# Reshaping a nanobody against a bacterial AMP-binding enzyme

A negatively charged glutamate stands out on a surface loop of an AMP-binding enzyme from *Bradyrhizobium septentrionale*, following a run of glycine, histidine, alanine and leucine. This loop lay at the centre of the site for a designed nanobody. All structures and binding effects here are computed estimates that only experiments could confirm.

Target sequence: MLLRHPAIAACAIYPLPSELGEDEVAAAVQLRPGHALEAIDVVKHCEGQIAHFAIPRFVRIVTEMPLTENGKIRKVVLRDAGMTADIWDREAAGYKPRR

Starting nanobody: QVQLVESGGGSVQAGGSLRLSCAASGSISSFFAMGWFRQAPGKEREGVAALTTNGRFTYYADSVKGRFTVSLDNAKNTVYLQMNSLKPEDTALYYCAATRRRYGILYLPSSYDYWGQGTQVTVSA

This is the structural model for those sequences.
Amino acid sequence: MLLRHPAIAACAIYPLPSELGEDEVAAAVQLRPGHALEAIDVVKHCEGQIAHFAIPRFVRIVTEMPLTENGKIRKVVLRDAGMTADIWDREAAGYKPRR
Amino acid sequence: QVQLVESGGGSVQAGGSLRLSCAASGSISSFFAMGWFRQAPGKEREGVAALTTNGRFTYYADSVKGRFTVSLDNAKNTVYLQMNSLKPEDTALYYCAATRRRYGILYLPSSYDYWGQGTQVTVSA
Repeated sequence: MLLRHPAIAACAIYPLPSELGEDEVAAAVQLRPGHALEAIDVVKHCEGQIAHFAIPRFVRIVTEMPLTENGKIRKVVLRDAGMTADIWDREAAGYKPRR
Repeated sequence: QVQLVESGGGSVQAGGSLRLSCAASGSISSFFAMGWFRQAPGKEREGVAALTTNGRFTYYADSVKGRFTVSLDNAKNTVYLQMNSLKPEDTALYYCAATRRRYGILYLPSSYDYWGQGTQVTVSA
């Protein structure tokens, strides 16, 4: 819904607790076949597209989205997976989104 | 300034194998993606195989899946195309290409800024 980029086939925004236990904005992003886009550039795309507080701290580029039988994204699966090793954390990387 | 130099082209009978190499004049880690394209006479240039230099994204054309493998060697600043089970329809001029842009459509020639001179691959029946 929020992320319109030519490379992105599907996107899900979900809460993910930080190391301090507070929920942070996370995005799971599935790319279209043949497209390549890095997690930092997902965040850069959000700059100027959505409000600063909604820009994800955590980005996960996924091969496949967990879907219901109706094709809706199962965000509970993403949340229950937690802090997986493929998650990129922009704060750990030292990147601050532009206003 | 960037130079890409292809080698390894030649003539081979159908069913054979060739390995193409593309040596870059600088570090290939400075590129976002590198890939192989081909152009047969009277046809448009088409993407064959490509990958991002960090290894996270790879593309193969449907016509070459399972037969061709693209890879890179950072130490030698070289990208390879291993071509197995070659068919006459694989005959073409093969080009190496690279881009430094942070987003790319790996199969699309317009995504790439740097091109080699091409190396001919001819597959006889």

Numbering runs sequentially along each chain, not by an antibody scheme. At the start, the nanobody's CDR2 loop met target Glu38 through Asn54 and Arg56, and a hydrophobic patch through Phe57. Phe32 in CDR1 touched target Ala36, while CDR3 residues Arg102 to Tyr107 stretched from target Asp41 to Gly34. Every change was made to the nanobody, building on the best design so far.

## Mutant 1

Phe32→Met/Tyr103→Phe/Ile105→Leu was predicted to weaken binding. Tyr103 had hydrogen-bonded to target His35, with Ile105 packed alongside and Phe32 against target Ala36. Losing the tyrosine hydroxyl may have mattered, but the mutant could not be placed reliably, leaving its contacts unknown.

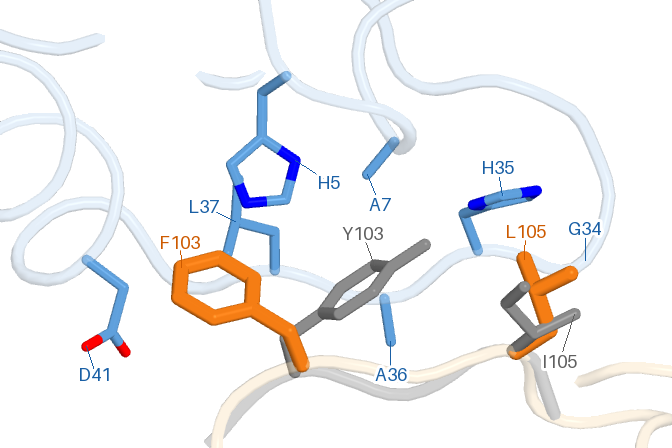
Tyr103→Phe/Ile105→Leu overlaid on the earlier pose near target His5 and His35, with old side chains gray, new ones orange and target residues blue. Throughout, dashed lines are the polar contacts of just the one model drawn; the text follows the consensus of the predictions, so the two can differ.

## Mutant 2

Arg102→Ile/Tyr107→Glu ranked worse than the start. Arg102 had formed a salt bridge with target Asp41, and Tyr107 had rested on target Gly34. No dependable structure emerged, but removing a positive charge and adding a negative one plausibly suited this acidic site poorly.

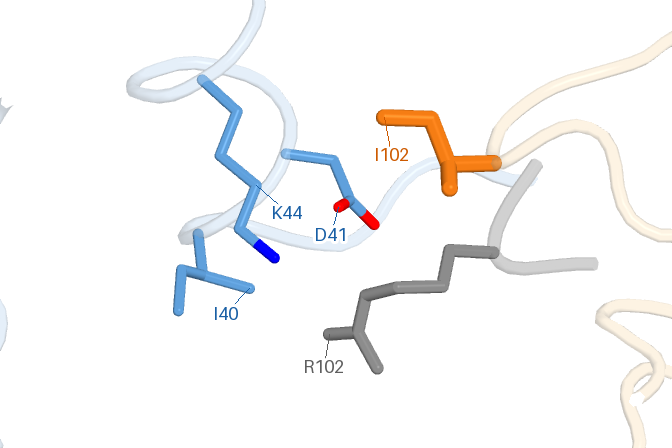
Arg102→Ile beside target Ile40, Asp41 and Lys44.

## Mutant 3

Thr52→Ala/Tyr103→Gly was predicted to destabilize the complex. Thr52 in CDR2 had only grazed target Ala36, whereas Tyr103 had nestled against target His5, Pro6, Ala7 and His35. Glycine cannot replace that packing, making it the likelier cause, although the new arrangement was uncertain.

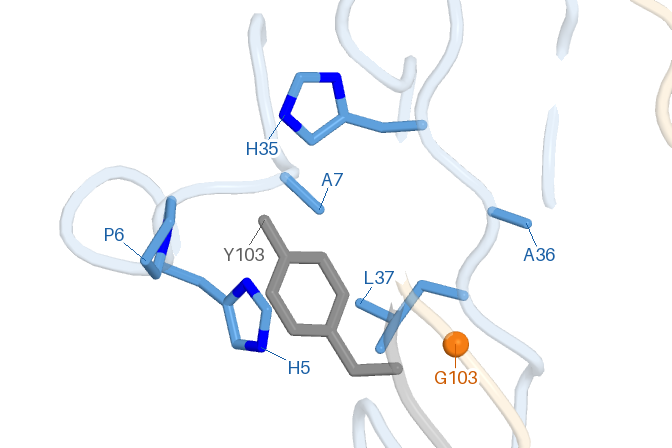
Tyr103→Gly near target His5, Pro6, Ala7 and His35.

## Mutant 4

With Asn54→Tyr/Tyr103→Met, the modelled interaction got weaker. The original residues had hydrogen-bonded to target Glu38 and His35, respectively. Methionine offers bulk without a flat ring or hydroxyl, a possible shortcoming that the unreliable model could not confirm.

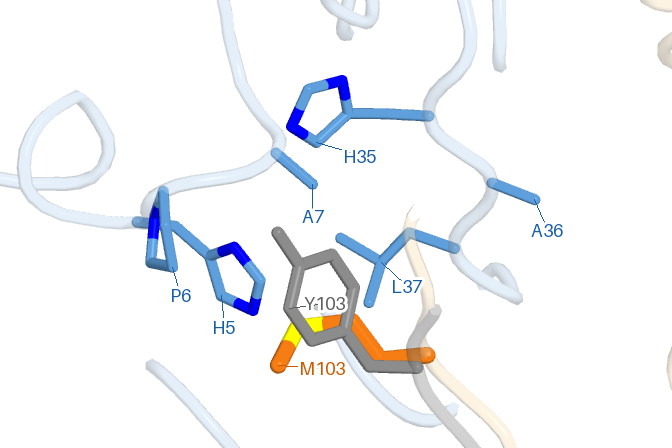
Tyr103→Met beside target His5, Pro6 and His35.

## Mutant 5

Tyr103→Asp/Leu106→Tyr ranked worse. Leu106 had lain against target Ala36 and shared a backbone hydrogen bond with target Gly34. The new contacts were unresolved, but a short, charged aspartate was probably a poor substitute for the ring at 103.

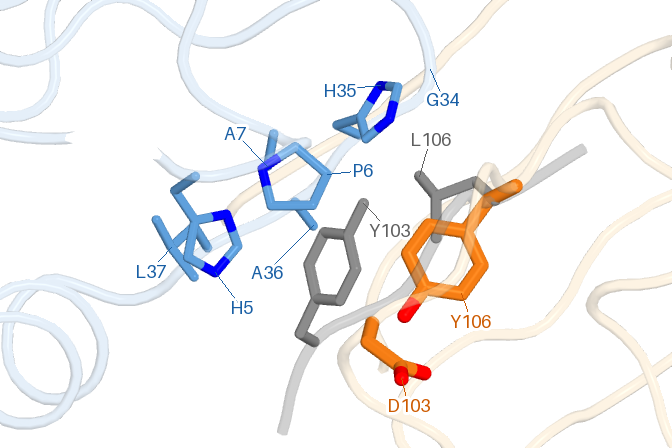
Tyr103→Asp/Leu106→Tyr near target His5, Gly34, His35 and Ala36.

## Mutant 6

Arg56→Lys/Phe57→Tyr was predicted to weaken binding, so the starting design remained in place. Arg56 had paired with target Glu38, and Phe57 had covered target Leu31, Ala36, Leu37 and Ile61. Both changes were conservative, and without a trustworthy structure the loss went unexplained.

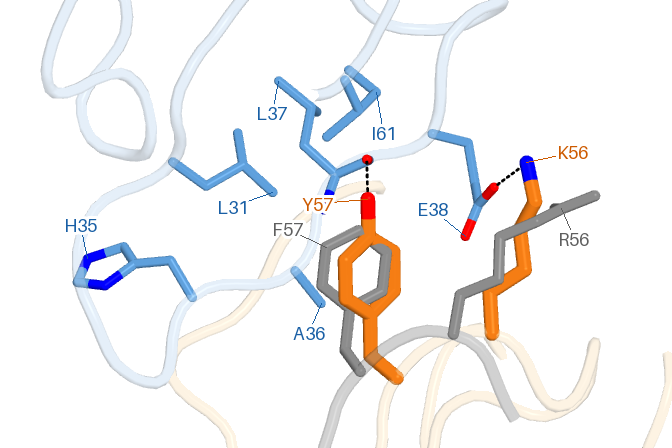
Arg56→Lys/Phe57→Tyr beside target Leu31, Glu38 and Ile61.

## Mutant 7

Asn54→Leu/Phe57→Tyr was predicted to strengthen binding and became the best design so far. Leu54 packed against target Glu38 instead of hydrogen-bonding to it. Tyr57 lost touch with target Ile61 but hydrogen-bonded to the backbone of target Leu37.

Other nanobody contacts shifted too. Phe32 reached target Leu37, Thr52 hydrogen-bonded to Glu38, and Arg56 traded its salt bridge for a hydrogen bond to the Ile61 backbone. Tyr103 and Leu106 lost their hydrogen bonds to target His35 and Gly34. Neither change could be credited alone.

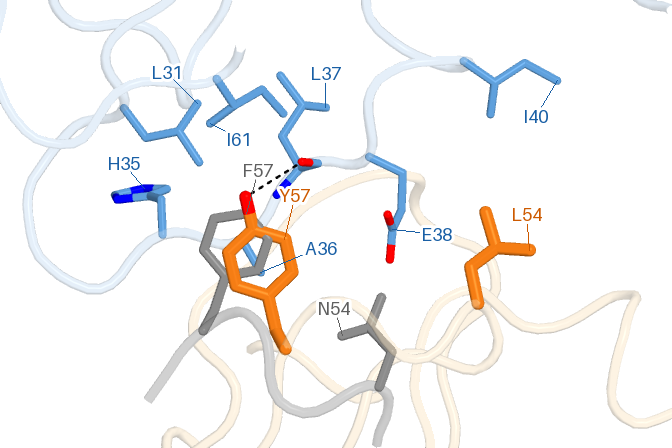
Asn54→Leu/Phe57→Tyr near target Leu37, Glu38 and Ile61.

## Mutant 8

Tyr57→Arg/Ile105→Thr ranked far worse than mutant 7. Tyr57 had occupied the hydrophobic patch, and Ile105 had touched target Gly34 and His35. Placing a charge against target leucines was probably costly, though no convincing binding geometry emerged.

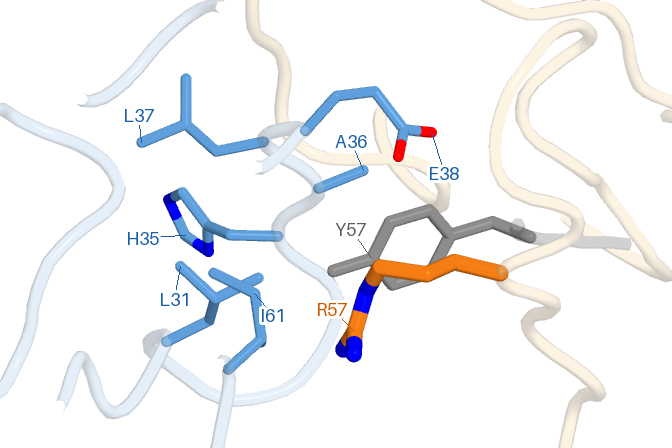
Tyr57→Arg beside target Leu31, Ala36 and Leu37.

## Mutant 9

Leu54→Gly/Tyr57→Phe was predicted to destabilize the complex. Gly54 only brushed target Glu38. Phe57 regained target Ile61 but lost the hydrogen bond to target Leu37, and Arg56 lost its bond to the Ile61 backbone. The recovered packing apparently did not cover these losses.

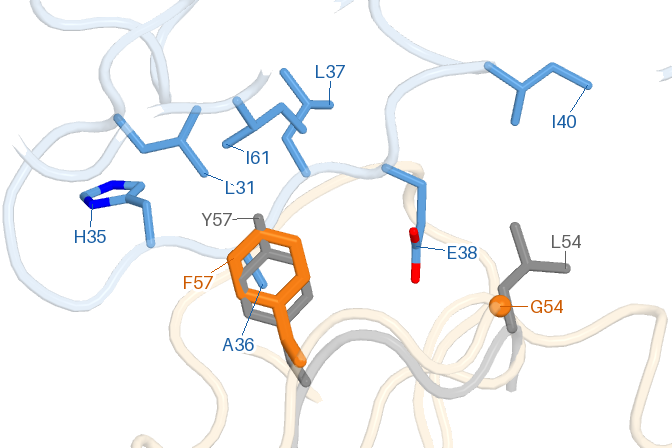
Leu54→Gly/Tyr57→Phe near target Leu37, Glu38 and Ile61.

## Mutant 10

With Tyr57→Phe/Gly104→Val/Leu106→Gln, the modelled interaction got much stronger, and this mutant replaced mutant 7 as the best design so far. Phe57 again exchanged the hydrogen bond to target Leu37 for contact with target Ile61. Val104 kept the backbone hydrogen bond to target Ala36, while Gln106 restored the one to target Gly34 and packed there too.

The Arg56 salt bridge and the Tyr103 contacts with target His35 returned, while the contacts gained by Phe32, Thr52 and Arg56 in mutant 7 disappeared. Valine restricts a backbone more than glycine does and may have steadied CDR3, but its effect was not isolated.

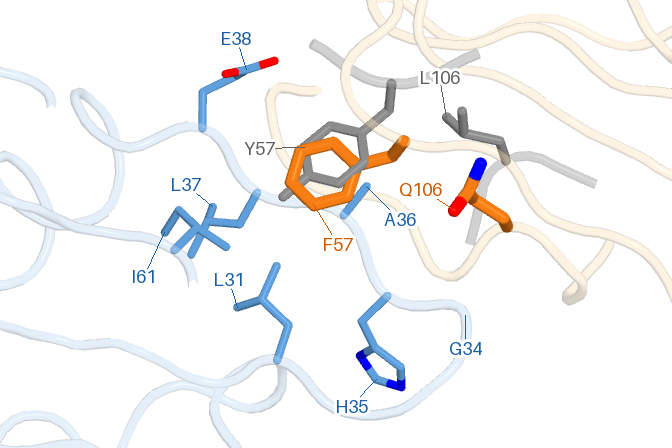
Tyr57→Phe/Leu106→Gln beside target Gly34, Ala36, Leu37 and Ile61.

## Mutant 11

Phe57→Leu/Arg102→Lys/Tyr107→Asn was predicted to weaken binding greatly. It removed rings from the target's hydrophobic patch and Gly34, and altered the partner of target Asp41. Lysine kept the positive charge, but the model was too uncertain to show whether the salt bridge survived.

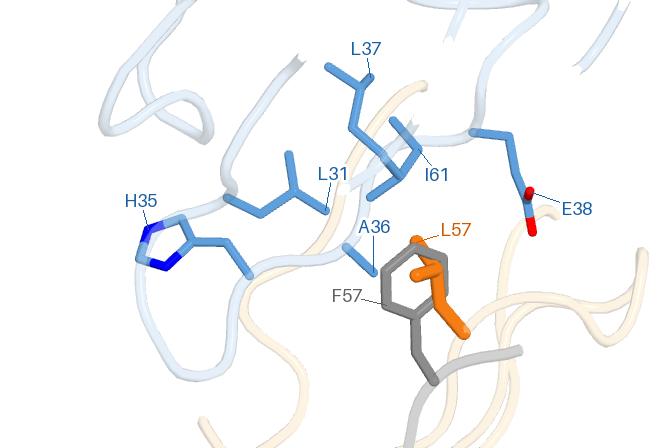
Phe57→Leu near target Leu31, Leu37 and Ile61.

## Mutant 12

Phe57→Leu/Gln106→Ile ranked far worse. Leu57 touched target Gly34 and Ala36 but no longer Leu31, Leu37 or Ile61. Ile106 kept the backbone bond to Gly34 while losing contact with Ala36. Hydrophobicity alone seemed insufficient at 57, where a ring may be needed to span the patch.

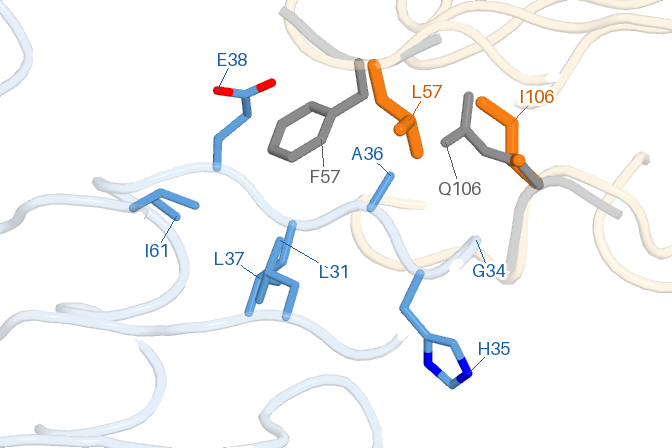
Phe57→Leu/Gln106→Ile beside target Leu31, Gly34, Ala36 and Ile61.

## Mutant 13

Arg102→Asn/Tyr103→Gly/Ile105→Thr was predicted to destabilize the complex severely. CDR3 gave up the charge facing target Asp41 and much of the bulk around target His35. Those losses were a plausible cause, although the mutant's position remained unclear.

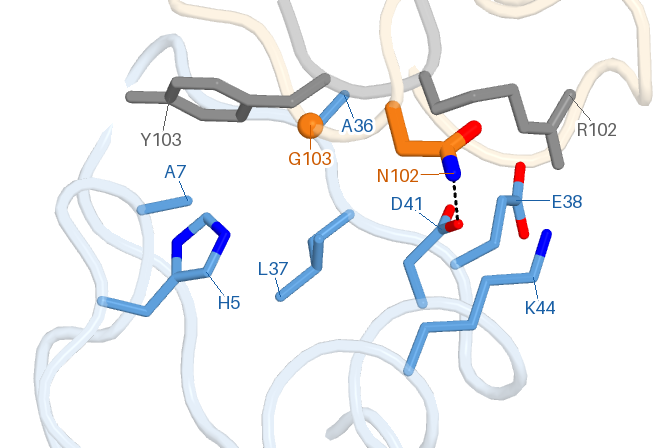
Arg102→Asn/Tyr103→Gly near target His5, Ala7 and Asp41.

## Mutant 14

Arg102→Tyr/Tyr107→His made the modelled interaction much weaker. Tyr102 still touched target Asp41 but could not form a salt bridge, and His107 scarcely reached target Gly34. The unchanged Tyr103 also lost target Ala7 and His35 while gaining Leu37, suggesting that the disturbance spread along CDR3.

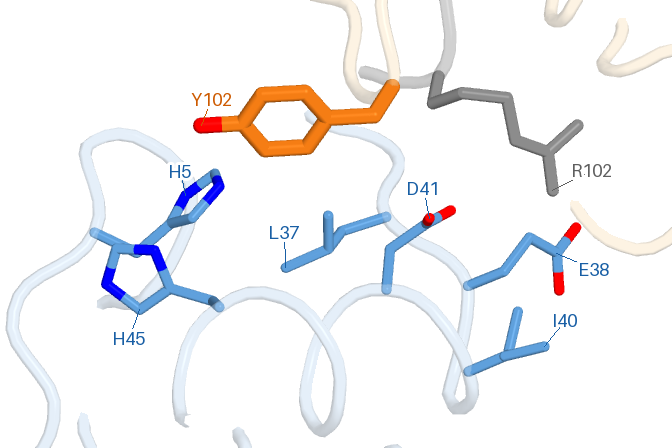
Arg102→Tyr beside target Ile40, Asp41 and His45.

## Mutant 15

Phe32→Tyr/Gln106→Leu was predicted to stabilize the complex relative to mutant 10 and became the best design so far. Tyr32 kept the ring's packing against target Ala36 and Glu38, adding hydrogen bonds to Glu38 and the target's Leu37 backbone. Leu106 lost packing against target Gly34 but kept the backbone bond. The new hydroxyl was therefore the likelier source of the gain.

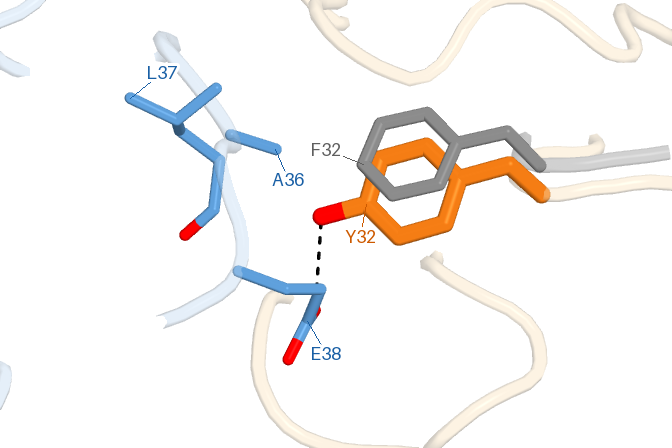
Phe32→Tyr near target Ala36, Leu37 and Glu38.

## Mutant 16

Arg56→Tyr/Tyr103→Ile ranked far worse. Arg56 had paired with target Glu38 and touched target Ile61, while Tyr103 had hydrogen-bonded to target His35. No reliable structure resulted, but tyrosine cannot supply that charge, nor isoleucine a side-chain hydrogen bond.

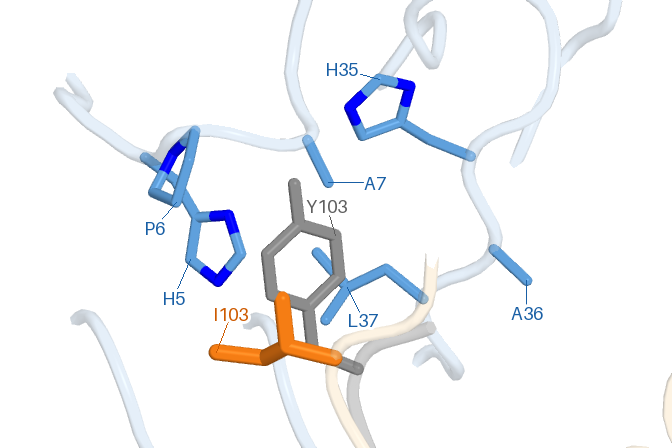
Tyr103→Ile beside target His5, Pro6, Ala7 and His35.

## Mutant 17

Tyr32→Phe/Val104→Ala was predicted to weaken binding sharply. Phe32 preserved the packing but lost the hydrogen bonds to target Leu37 and Glu38, while Ala104 retained the backbone bond to target Ala36. This supported a role for the hydroxyl, though losing valine may also have loosened CDR3.

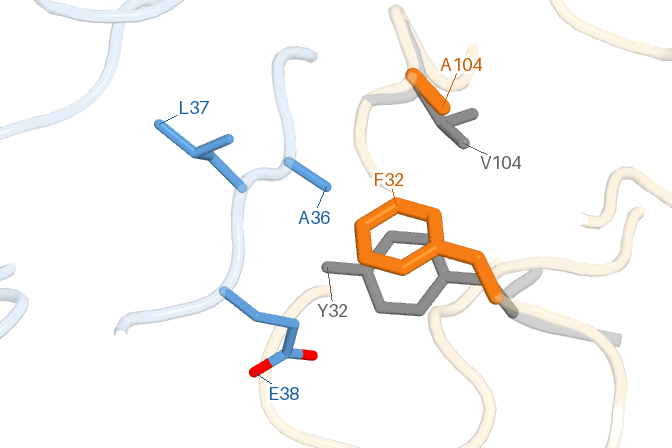
Tyr32→Phe/Val104→Ala near target Ala36, Leu37 and Glu38.

## What this target wants from a binder

Mutant 15 was the best design overall and ranked far better than the start. Its net changes were Phe32→Tyr/Asn54→Leu/Gly104→Val.

Final nanobody: QVQLVESGGGSVQAGGSLRLSCAASGSISSFYAMGWFRQAPGKEREGVAALTTLGRFTYYADSVKGRFTVSLDNAKNTVYLQMNSLKPEDTALYYCAATRRRYVILYLPSSYDYWGQGTQVTVSA

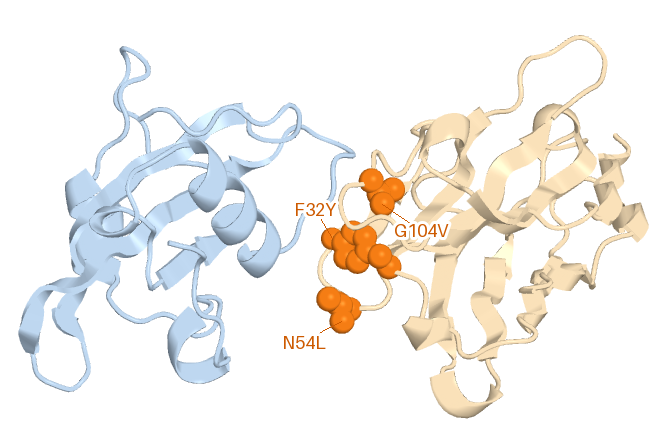
The final complex, with the target pale blue, the nanobody pale orange and side chains that differ from the start as orange spheres.

The predictions favored surrounding target Glu38 with a hydrogen-bonding Tyr32, a packing Leu54 and a positively charged Arg56, and pairing target Asp41 with Arg102. They favored an aromatic ring at nanobody position 57 for the patch around target Leu31 and Leu37, and tyrosine at 103 to meet target His5 through Ala7 and His35. Val104 and Leu106 held target Ala36 and Gly34 backbone to backbone, with Ile105 and Tyr107 packing alongside; glutamine was also tolerated at 106.

The predictions argued against removing the rings at 57 and 103, replacing either arginine, or stripping the hydroxyl from Tyr32 or Tyr103. Because every mutant combined changes, these preferences for individual positions remain inferences.